# Mutating a minibinder against 8-oxo-dGTP diphosphatase

The target was 8-oxo-dGTP diphosphatase: MNRREAVEFVNMCMIKNGDKVLVQDRVSPDWSGITFPGGHVERGESFVDAVIREVKEETGLIISKPQLCGIKNWYDDKDYRYVVLFYKTEHFTGELQSSDEGKVWWEDFENLSHLKLATDDMSDMLRVFLEEDLSEFFYYKNGDDWLYDLK

The starting minibinder was: GQEELEKIAKEKLDTFIAKKDEVVANVEKFSIEEIEQKLEEFQAGYDELKPLIKATGNDELARRNLTAQLIADGALLKELQRKAKQ

Backbone model:
């Protein structure tokens, strides 16, 4: 049995500033709405280096001590696995600046339930960031439908 | 004082969570229209409790309130999607 598969790695980082979190209103043809900063891990790049780089590029902030708190992943029909690495940190320097990827701002933590979120599943995805006993958001196919479980 | 405010907020939050947990446990029994109504009701309840919790300055209560709302939203929206595909 071949245990090797092609993988695409992406990251997301929840950055806390007291009772606020950094959000991004991402504008993309594929999806739009409020999310956390992040992006692709480049070939040969460290996962931690990638999330620090993406946050700097998209928000102007220089984060440190990003801690992996979970993953979101699925396996598509083309034998590719997609993995979103979930990081969180309270440690940053620099001044907030929006980028071409979308406007960024500090949003009150308790307002996250109101925001137009990037996907309908964002409520359960946020739980992986917030609940210490959850590690994974896993999409899978059941017939023609995509379902997910939290683990 | 501050201790009494936190006690009141905690009691209201516990009641709110218990109501949401019961609905989530029975989510498959609701129609599409009932699920939509409960989504609105729970968001309104969250909004009502939020300023009380904020006044306590207690981050743990704020996190518990948000987590309970996310659990309820997730369960209700997931079931709504399931019923919409039938």
């Amino acid at each position: 049995m071949n245990r090797r598969e092609a993988v695409e790695f992406v990251n997301m980082c929840m950055i806390k500033n007291g009772d606020k979190v950094l959000v991004q209103d991402r504008v993309s043809p594929d999806w739009s709405g409020i999310t956390f900063p992040g992006g692709h891990v480049e070939r040969g790049e460290s996962f931690v280096d990638a999330v620090i780089r993406e946050v700097k590029e998209e928000t102007g902030l220089i984060i440190s001590k990003p801690q992996l708190c979970g993953i979101k992943n699925w396996y598509d029909d083309k034998d590719y696995r997609y993995v979103v690495l979930f990081y969180k940190t309270e440690h940053f320097t620099g001044e907030l600046q929006s980028s071409d990827e979308g406007k960024v701002w500090w949003e009150d933590f308790e307002n996250l339930s109101h925001l137009k979120l990037a996907t309908d599943d964002m409520s359960d995805m946020l739980r992986v960031f917030l609940e210490e006993d959850l590690s994974e958001f896993f999409y899978y196919k059941n017939g023609d439908d995509w379902l997910y479980d939290l683990k | 004082g501050q201790e009494e405010l936190e006690k009141i907020a905690k009691e209201k939050l516990d009641t709110f969570i218990a109501k949401k947990d019961e609905v989530v446990a029975n989510v498959e029994k609701f129609s599409i229209e009932e699920i939509e109504q409960k989504l609105e009701e729970f968001q309104a309840g969250y909004d009502e409790l939020k300023p009380l919790i904020k006044a306590t300055g207690n981050d743990e209560l704020a996190r518990r309130n948000l987590t309970a709302q996310l659990i309820a939203d997730g369960a209700l929206l997931k079931e709504l999607q399931r019923k919409a595909k039938q």

All structures and binding changes here were predicted by a model rather than measured.

## Step 1: Ala62Arg

Swapped into the starting design, Ala62Arg was predicted to boost binding. On the binder's third helix, alanine had made no lasting contact, whereas arginine formed salt bridges with the target's Asp19 and Glu110. A long, positive side chain probably suited this acidic patch, and the variant became the current lead.

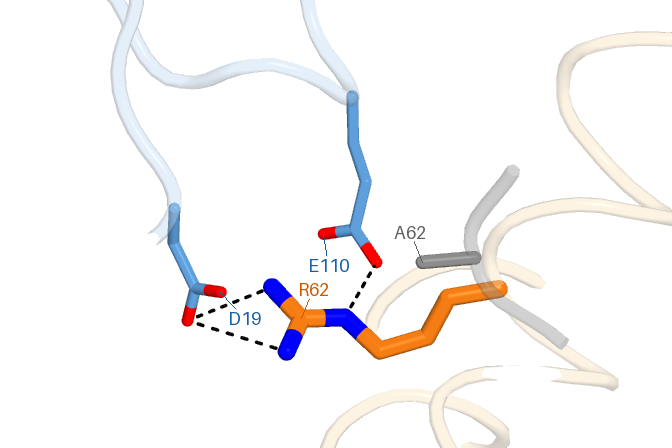
Ala62Arg beside target Asp19 and Glu110, with the old side chain gray, the new one orange and target residues blue. Only one of the repeated predictions is pictured each time, with dashes for its possible hydrogen bonds; the discussion ignores those that don't recur across predictions.

## Step 2: Gln43Arg and Asp47Lys

With Gln43Arg and Asp47Lys present, the binder's predicted hold loosened sharply. On its second helix, Gln43 had hydrogen-bonded to target Ser113 and Lys116, and Asp47 to target His114. The variant could not be placed reliably. Two new positive charges near Lys116 may have been unwelcome, but neither mutation could be blamed alone, and both were dropped.

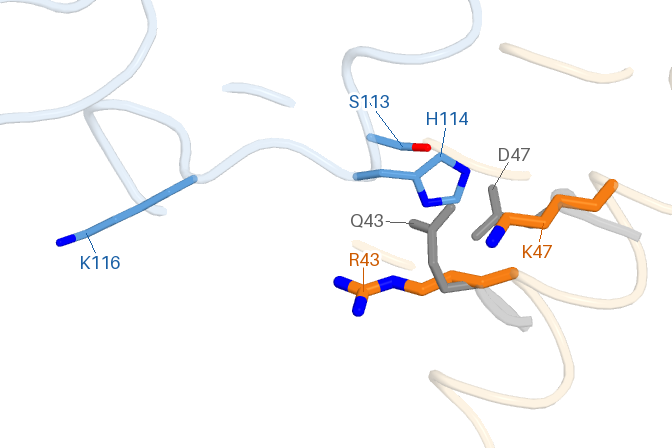
Gln43Arg and Asp47Lys with target Ser113, His114 and Lys116.

## Step 3: Arg63Lys and Ile71Ala

Together, Arg63Lys and Ile71Ala were a predicted gain for binding. Arg63 had lacked a steady partner, while lysine hydrogen-bonded to the backbone of target Leu130. Alanine, like isoleucine, rested against target Arg127. Binder Leu66 and Thr67 also picked up packing against Leu130, suggesting that the helix sat more snugly. Both mutations were carried forward, their separate contributions unknown.

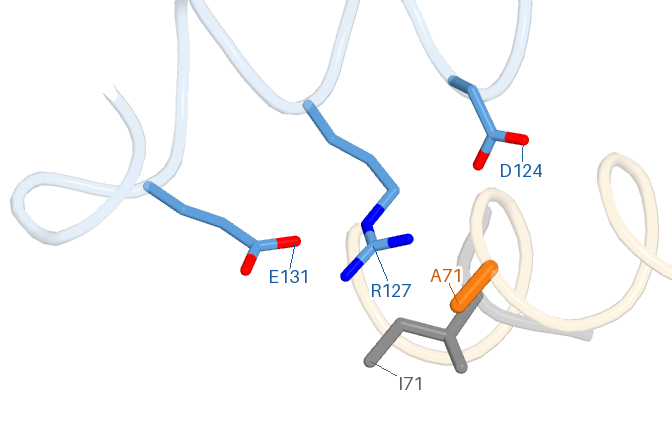
Ile71Ala with target Asp124, Arg127 and Glu131.

## Step 4: Leu39Met

Introduced into the current lead, Leu39Met left predicted binding about the same. Neither side chain engaged the target consistently. Elsewhere, binder Asp73 gained a hydrogen bond to target Ser123, while binder Lys63 lost its bond to target Leu130. Leucine stayed.

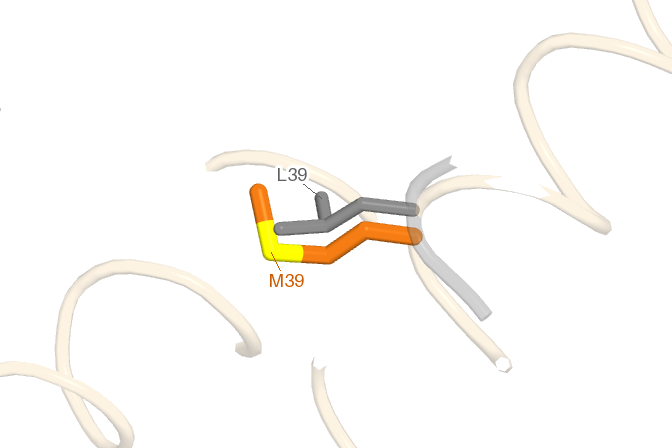
Leu39Met, with no target residue close enough to be drawn.

## Step 5: Lys63Asp

With Lys63Asp in place, the modelled grip weakened. Lysine's hydrogen bond to the target's Leu130 backbone disappeared, and aspartate only grazed target Phe109. Binder Arg62 also lost its salt bridge to target Glu110. A short, acidic side chain was probably a poor match near the target's Glu131 and Glu132, and lysine was retained.

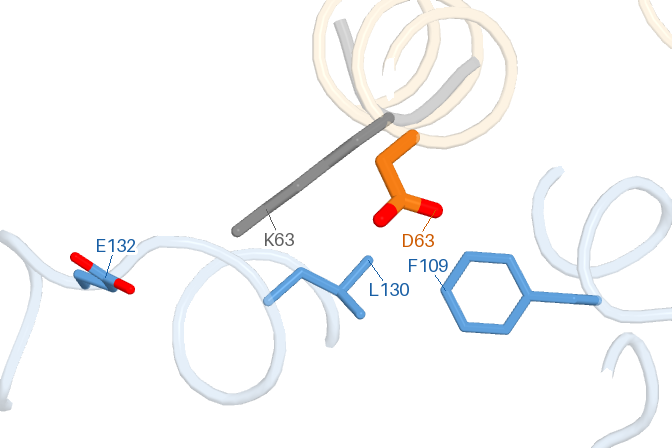
Lys63Asp with target Phe109, Leu130 and Glu132.

## Step 6: Lys85Ile

Lys85Ile was essentially neutral for predicted binding. It removed a salt bridge to target Asp145, and isoleucine found no regular partner instead. That ion pair, at the end of the binder and perhaps exposed to water, apparently contributed little. The current lead was unchanged.

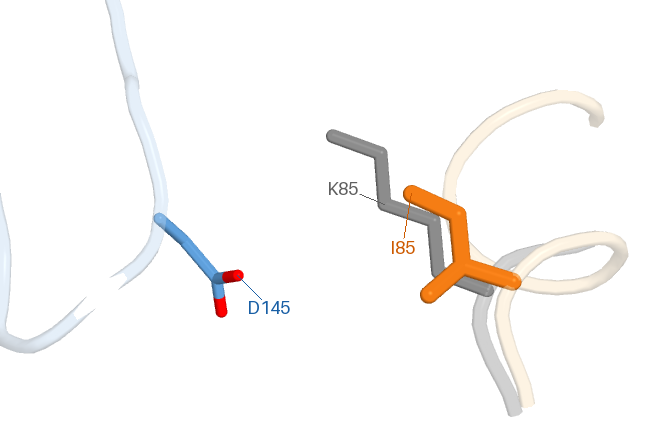
Lys85Ile with target Asp145.

## Step 7: Gly74Lys

Placed in the current lead, Gly74Lys severely impaired predicted binding and was discarded. Glycine had lightly brushed the target's Ser123, Asp124 and Tyr148, and with lysine no trustworthy bound arrangement emerged. The helix likely passed too close to the target here to accommodate a long side chain.

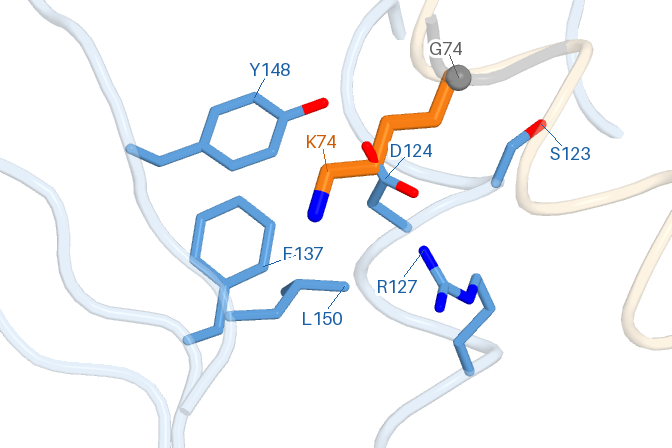
Gly74Lys laid onto the earlier design's pose, with target residues including Ser123, Asp124 and Tyr148.

## Step 8: Asp73Leu and Lys85Gln

Once Asp73Leu and Lys85Gln were present, the computed hold loosened. Leucine, like aspartate, only skimmed target Ser113 and Ser123, glutamine gave up the salt bridge to target Asp145, and binder Gln43 lost its hydrogen bond to Ser113. Since that bridge had seemed dispensable in step 6, a greasy residue beside two serines was the likelier problem, though it was never tested alone. Neither mutation was kept.

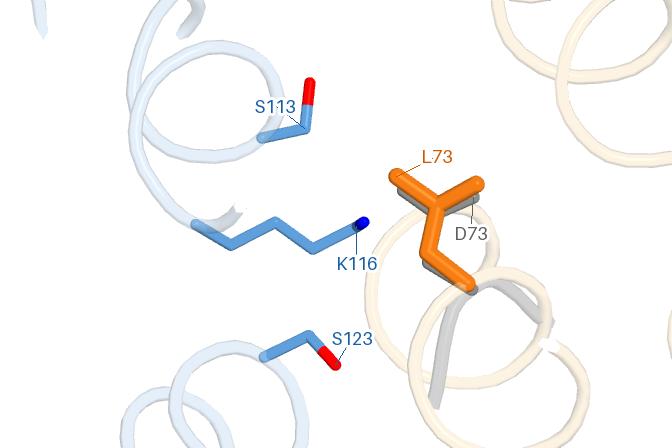
Asp73Leu with target Ser113, Lys116 and Ser123.

## Step 9: Lys50Val

Lys50Val was a gain for modelled binding and joined the current lead. Valine gave up lysine's hydrogen bond to target Asn111 but still lay against target Glu110, and binder Tyr46 and Lys54 gained packing on that same glutamate. The compact side chain may have let the second helix settle around it.

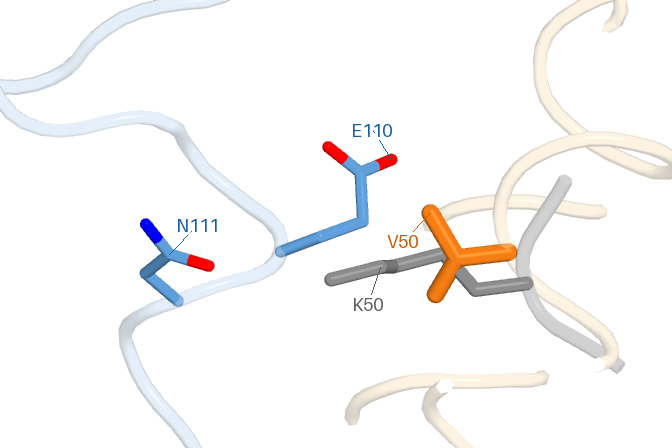
Lys50Val with target Glu110 and Asn111.

## Step 10: Leu77Lys

Swapped into the current lead, Leu77Lys did not appreciably alter predicted binding. Leucine had made glancing contact with target Lys116 and Asp120, and lysine merely brushed Asp120. Despite the complementary charge, no salt bridge formed, and the mutation was set aside.

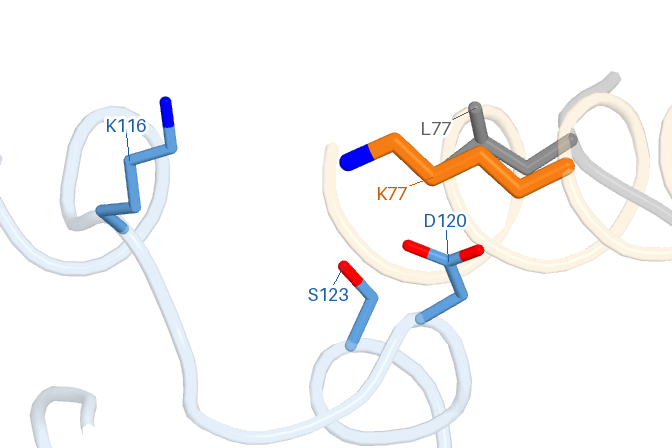
Leu77Lys with target Lys116, Asp120 and Ser123.

## Step 11: Leu66Phe

With Leu66Phe, the binder's hold was expected to loosen greatly. Leucine had nestled among the target's Phe109, Leu112, Ser113 and Leu130. Phenylalanine kept the hydrophobic partners but lost Ser113, and binder Lys54 stopped packing against target Glu110. These modest changes hardly explained so large a drop, though the rigid ring may have fitted the pocket poorly. Leucine remained.

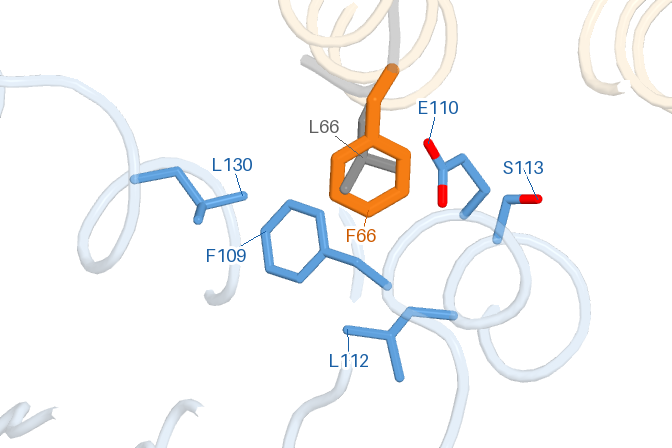
Leu66Phe with target Phe109, Glu110, Leu112, Ser113 and Leu130.

## Step 12: Gln81Lys

Gln81Lys came out as a predicted gain and was carried forward. Both glutamine and lysine only just reached target Asp120, and binder Asp59 now sat near the like-charged target Asp19, so direct contacts did not account for the result. Longer-range attraction between lysine and Asp120 was one possibility.

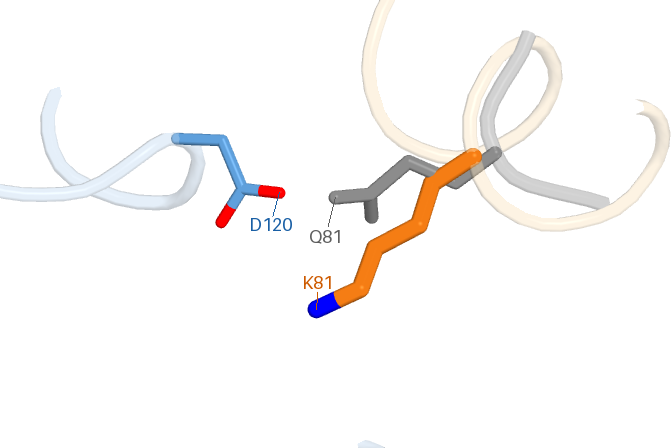
Gln81Lys with target Asp120.

## Step 13: Asp47Ala and Lys54Arg

Added to the current lead, Asp47Ala and Lys54Arg impaired computed binding. Arginine kept lysine's packing against target Glu110 and added salt bridges to it and to target Asp108. However, alanine lost the hydrogen bond to target His114, and binder Gln43 and Asp73 lost theirs to target Ser113 and Ser123, respectively. Those losses may have outweighed the new bridges, and the pair was dropped.

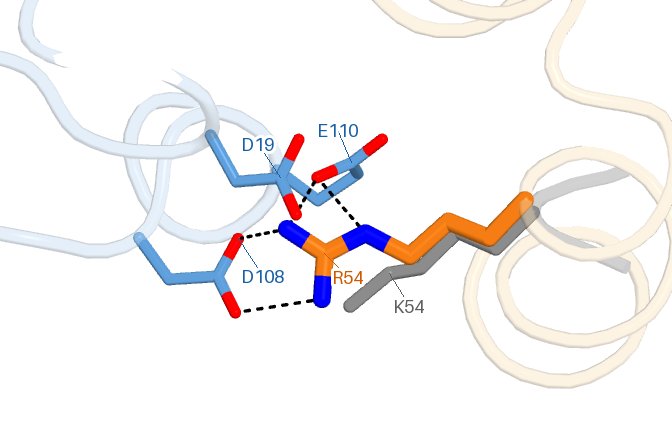
Lys54Arg with target Asp19, Asp108 and Glu110.

## Step 14: Tyr46Asn and Leu66Tyr

When Tyr46Asn and Leu66Tyr were both present, the predicted grip slackened drastically. Tyr46 had leaned on target Glu110 and hydrogen-bonded to its backbone, and asparagine did neither. Tyrosine at position 66 kept target Phe109 and Leu130 but lost Leu112 and Ser113. New polar contacts elsewhere did not compensate. The ring echoed step 11, but either mutation could have hurt, and neither was retained.

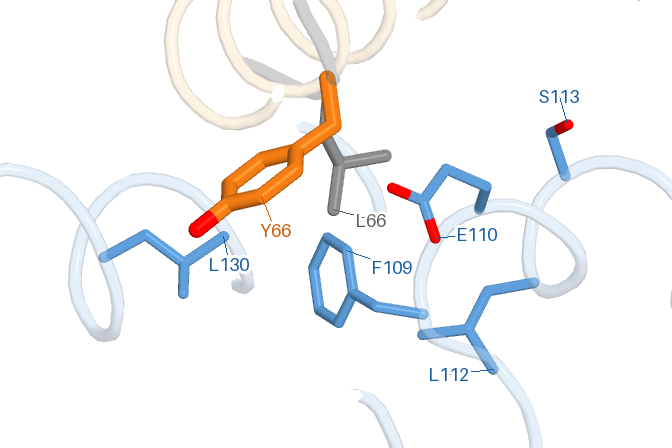
Leu66Tyr with target Phe109, Glu110, Leu112, Ser113 and Leu130.

## Step 15: Leu70Phe and Lys85Ala

Leu70Phe with Lys85Ala was a large loss for predicted binding. Phenylalanine kept leucine's contacts with target Ser123, Leu126 and Arg127 and also reached Phe109 and Leu130, but binder Leu66 lost touch with target Leu112. Alanine removed the seemingly expendable bridge to target Asp145, so crowding by the ring was the more plausible, if unproven, cause. The current lead stood.

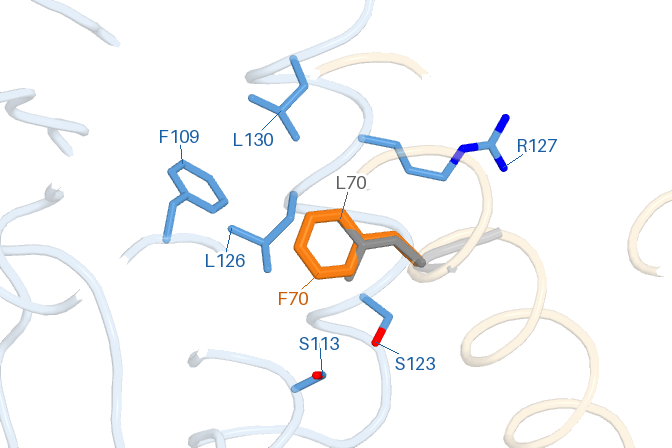
Leu70Phe with target residues including Phe109, Ser123, Leu126, Arg127 and Leu130.

## Step 16: Leu66Glu

Put into the current lead, Leu66Glu was predicted to impair binding badly and was rejected. Leucine had packed against target Phe109, Leu112, Ser113 and Leu130, whereas the glutamate variant had no dependable placement. Burying a negative charge among these mostly nonpolar residues was probably too costly.

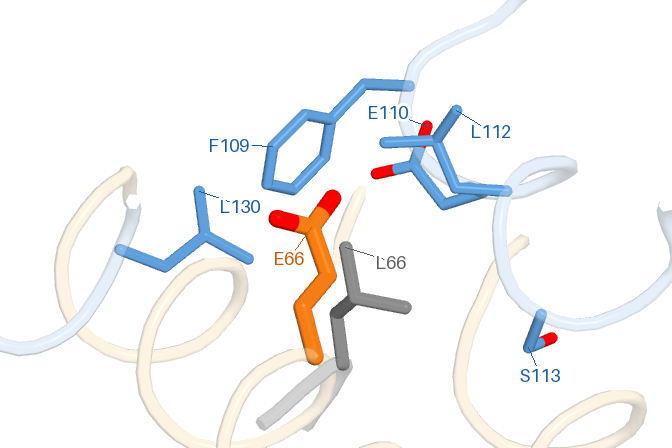
Leu66Glu laid onto the earlier design's pose, with target Phe109, Glu110, Leu112, Ser113 and Leu130.

## The final design and the target's preferences

The best design was the one from step 12, carrying Lys50Val, Ala62Arg, Arg63Lys, Ile71Ala and Gln81Lys. It was predicted to bind far better than the start, with a confidently modelled interface.

Its sequence was: GQEELEKIAKEKLDTFIAKKDEVVANVEKFSIEEIEQKLEEFQAGYDELVPLIKATGNDELRKRNLTAQLAADGALLKELKRKAKQ

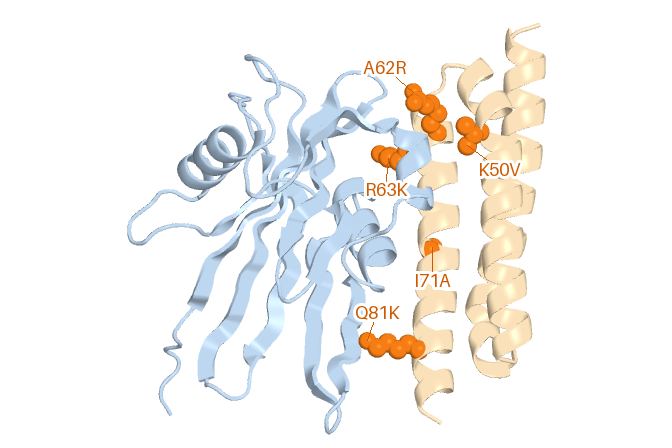
The final complex, with the target pale blue, the binder pale orange and side chains that differ from the start as orange spheres.

The predictions favored leucines at binder positions 66 and 70, covering the target surface from Phe109 and Leu112 to Leu126 and Leu130. Nearby, they supported keeping glycine at 74 and pairing alanine at 71 with lysine at 63.

Around this core, they favored arginine at 62 to bridge target Asp19 and Glu110, tyrosine at 46 and valine at 50 against Glu110, and lysine at 81 near target Asp120. The binder's polar Gln43, Asp47 and Asp73, bonded to target Ser113, His114 and Ser123, looked worth preserving, although each was only changed in a pair. Binder positions 39, 77 and 85 tolerated the single mutations tried.

On the binder, the predictions argued against aromatic or acidic residues at 66, a long side chain at 74, an acid at 63 and probably a ring at 70. They favored positive charge only at particular sites beside the core, with the close hydrophobic fit and its surrounding hydrogen bonds left intact.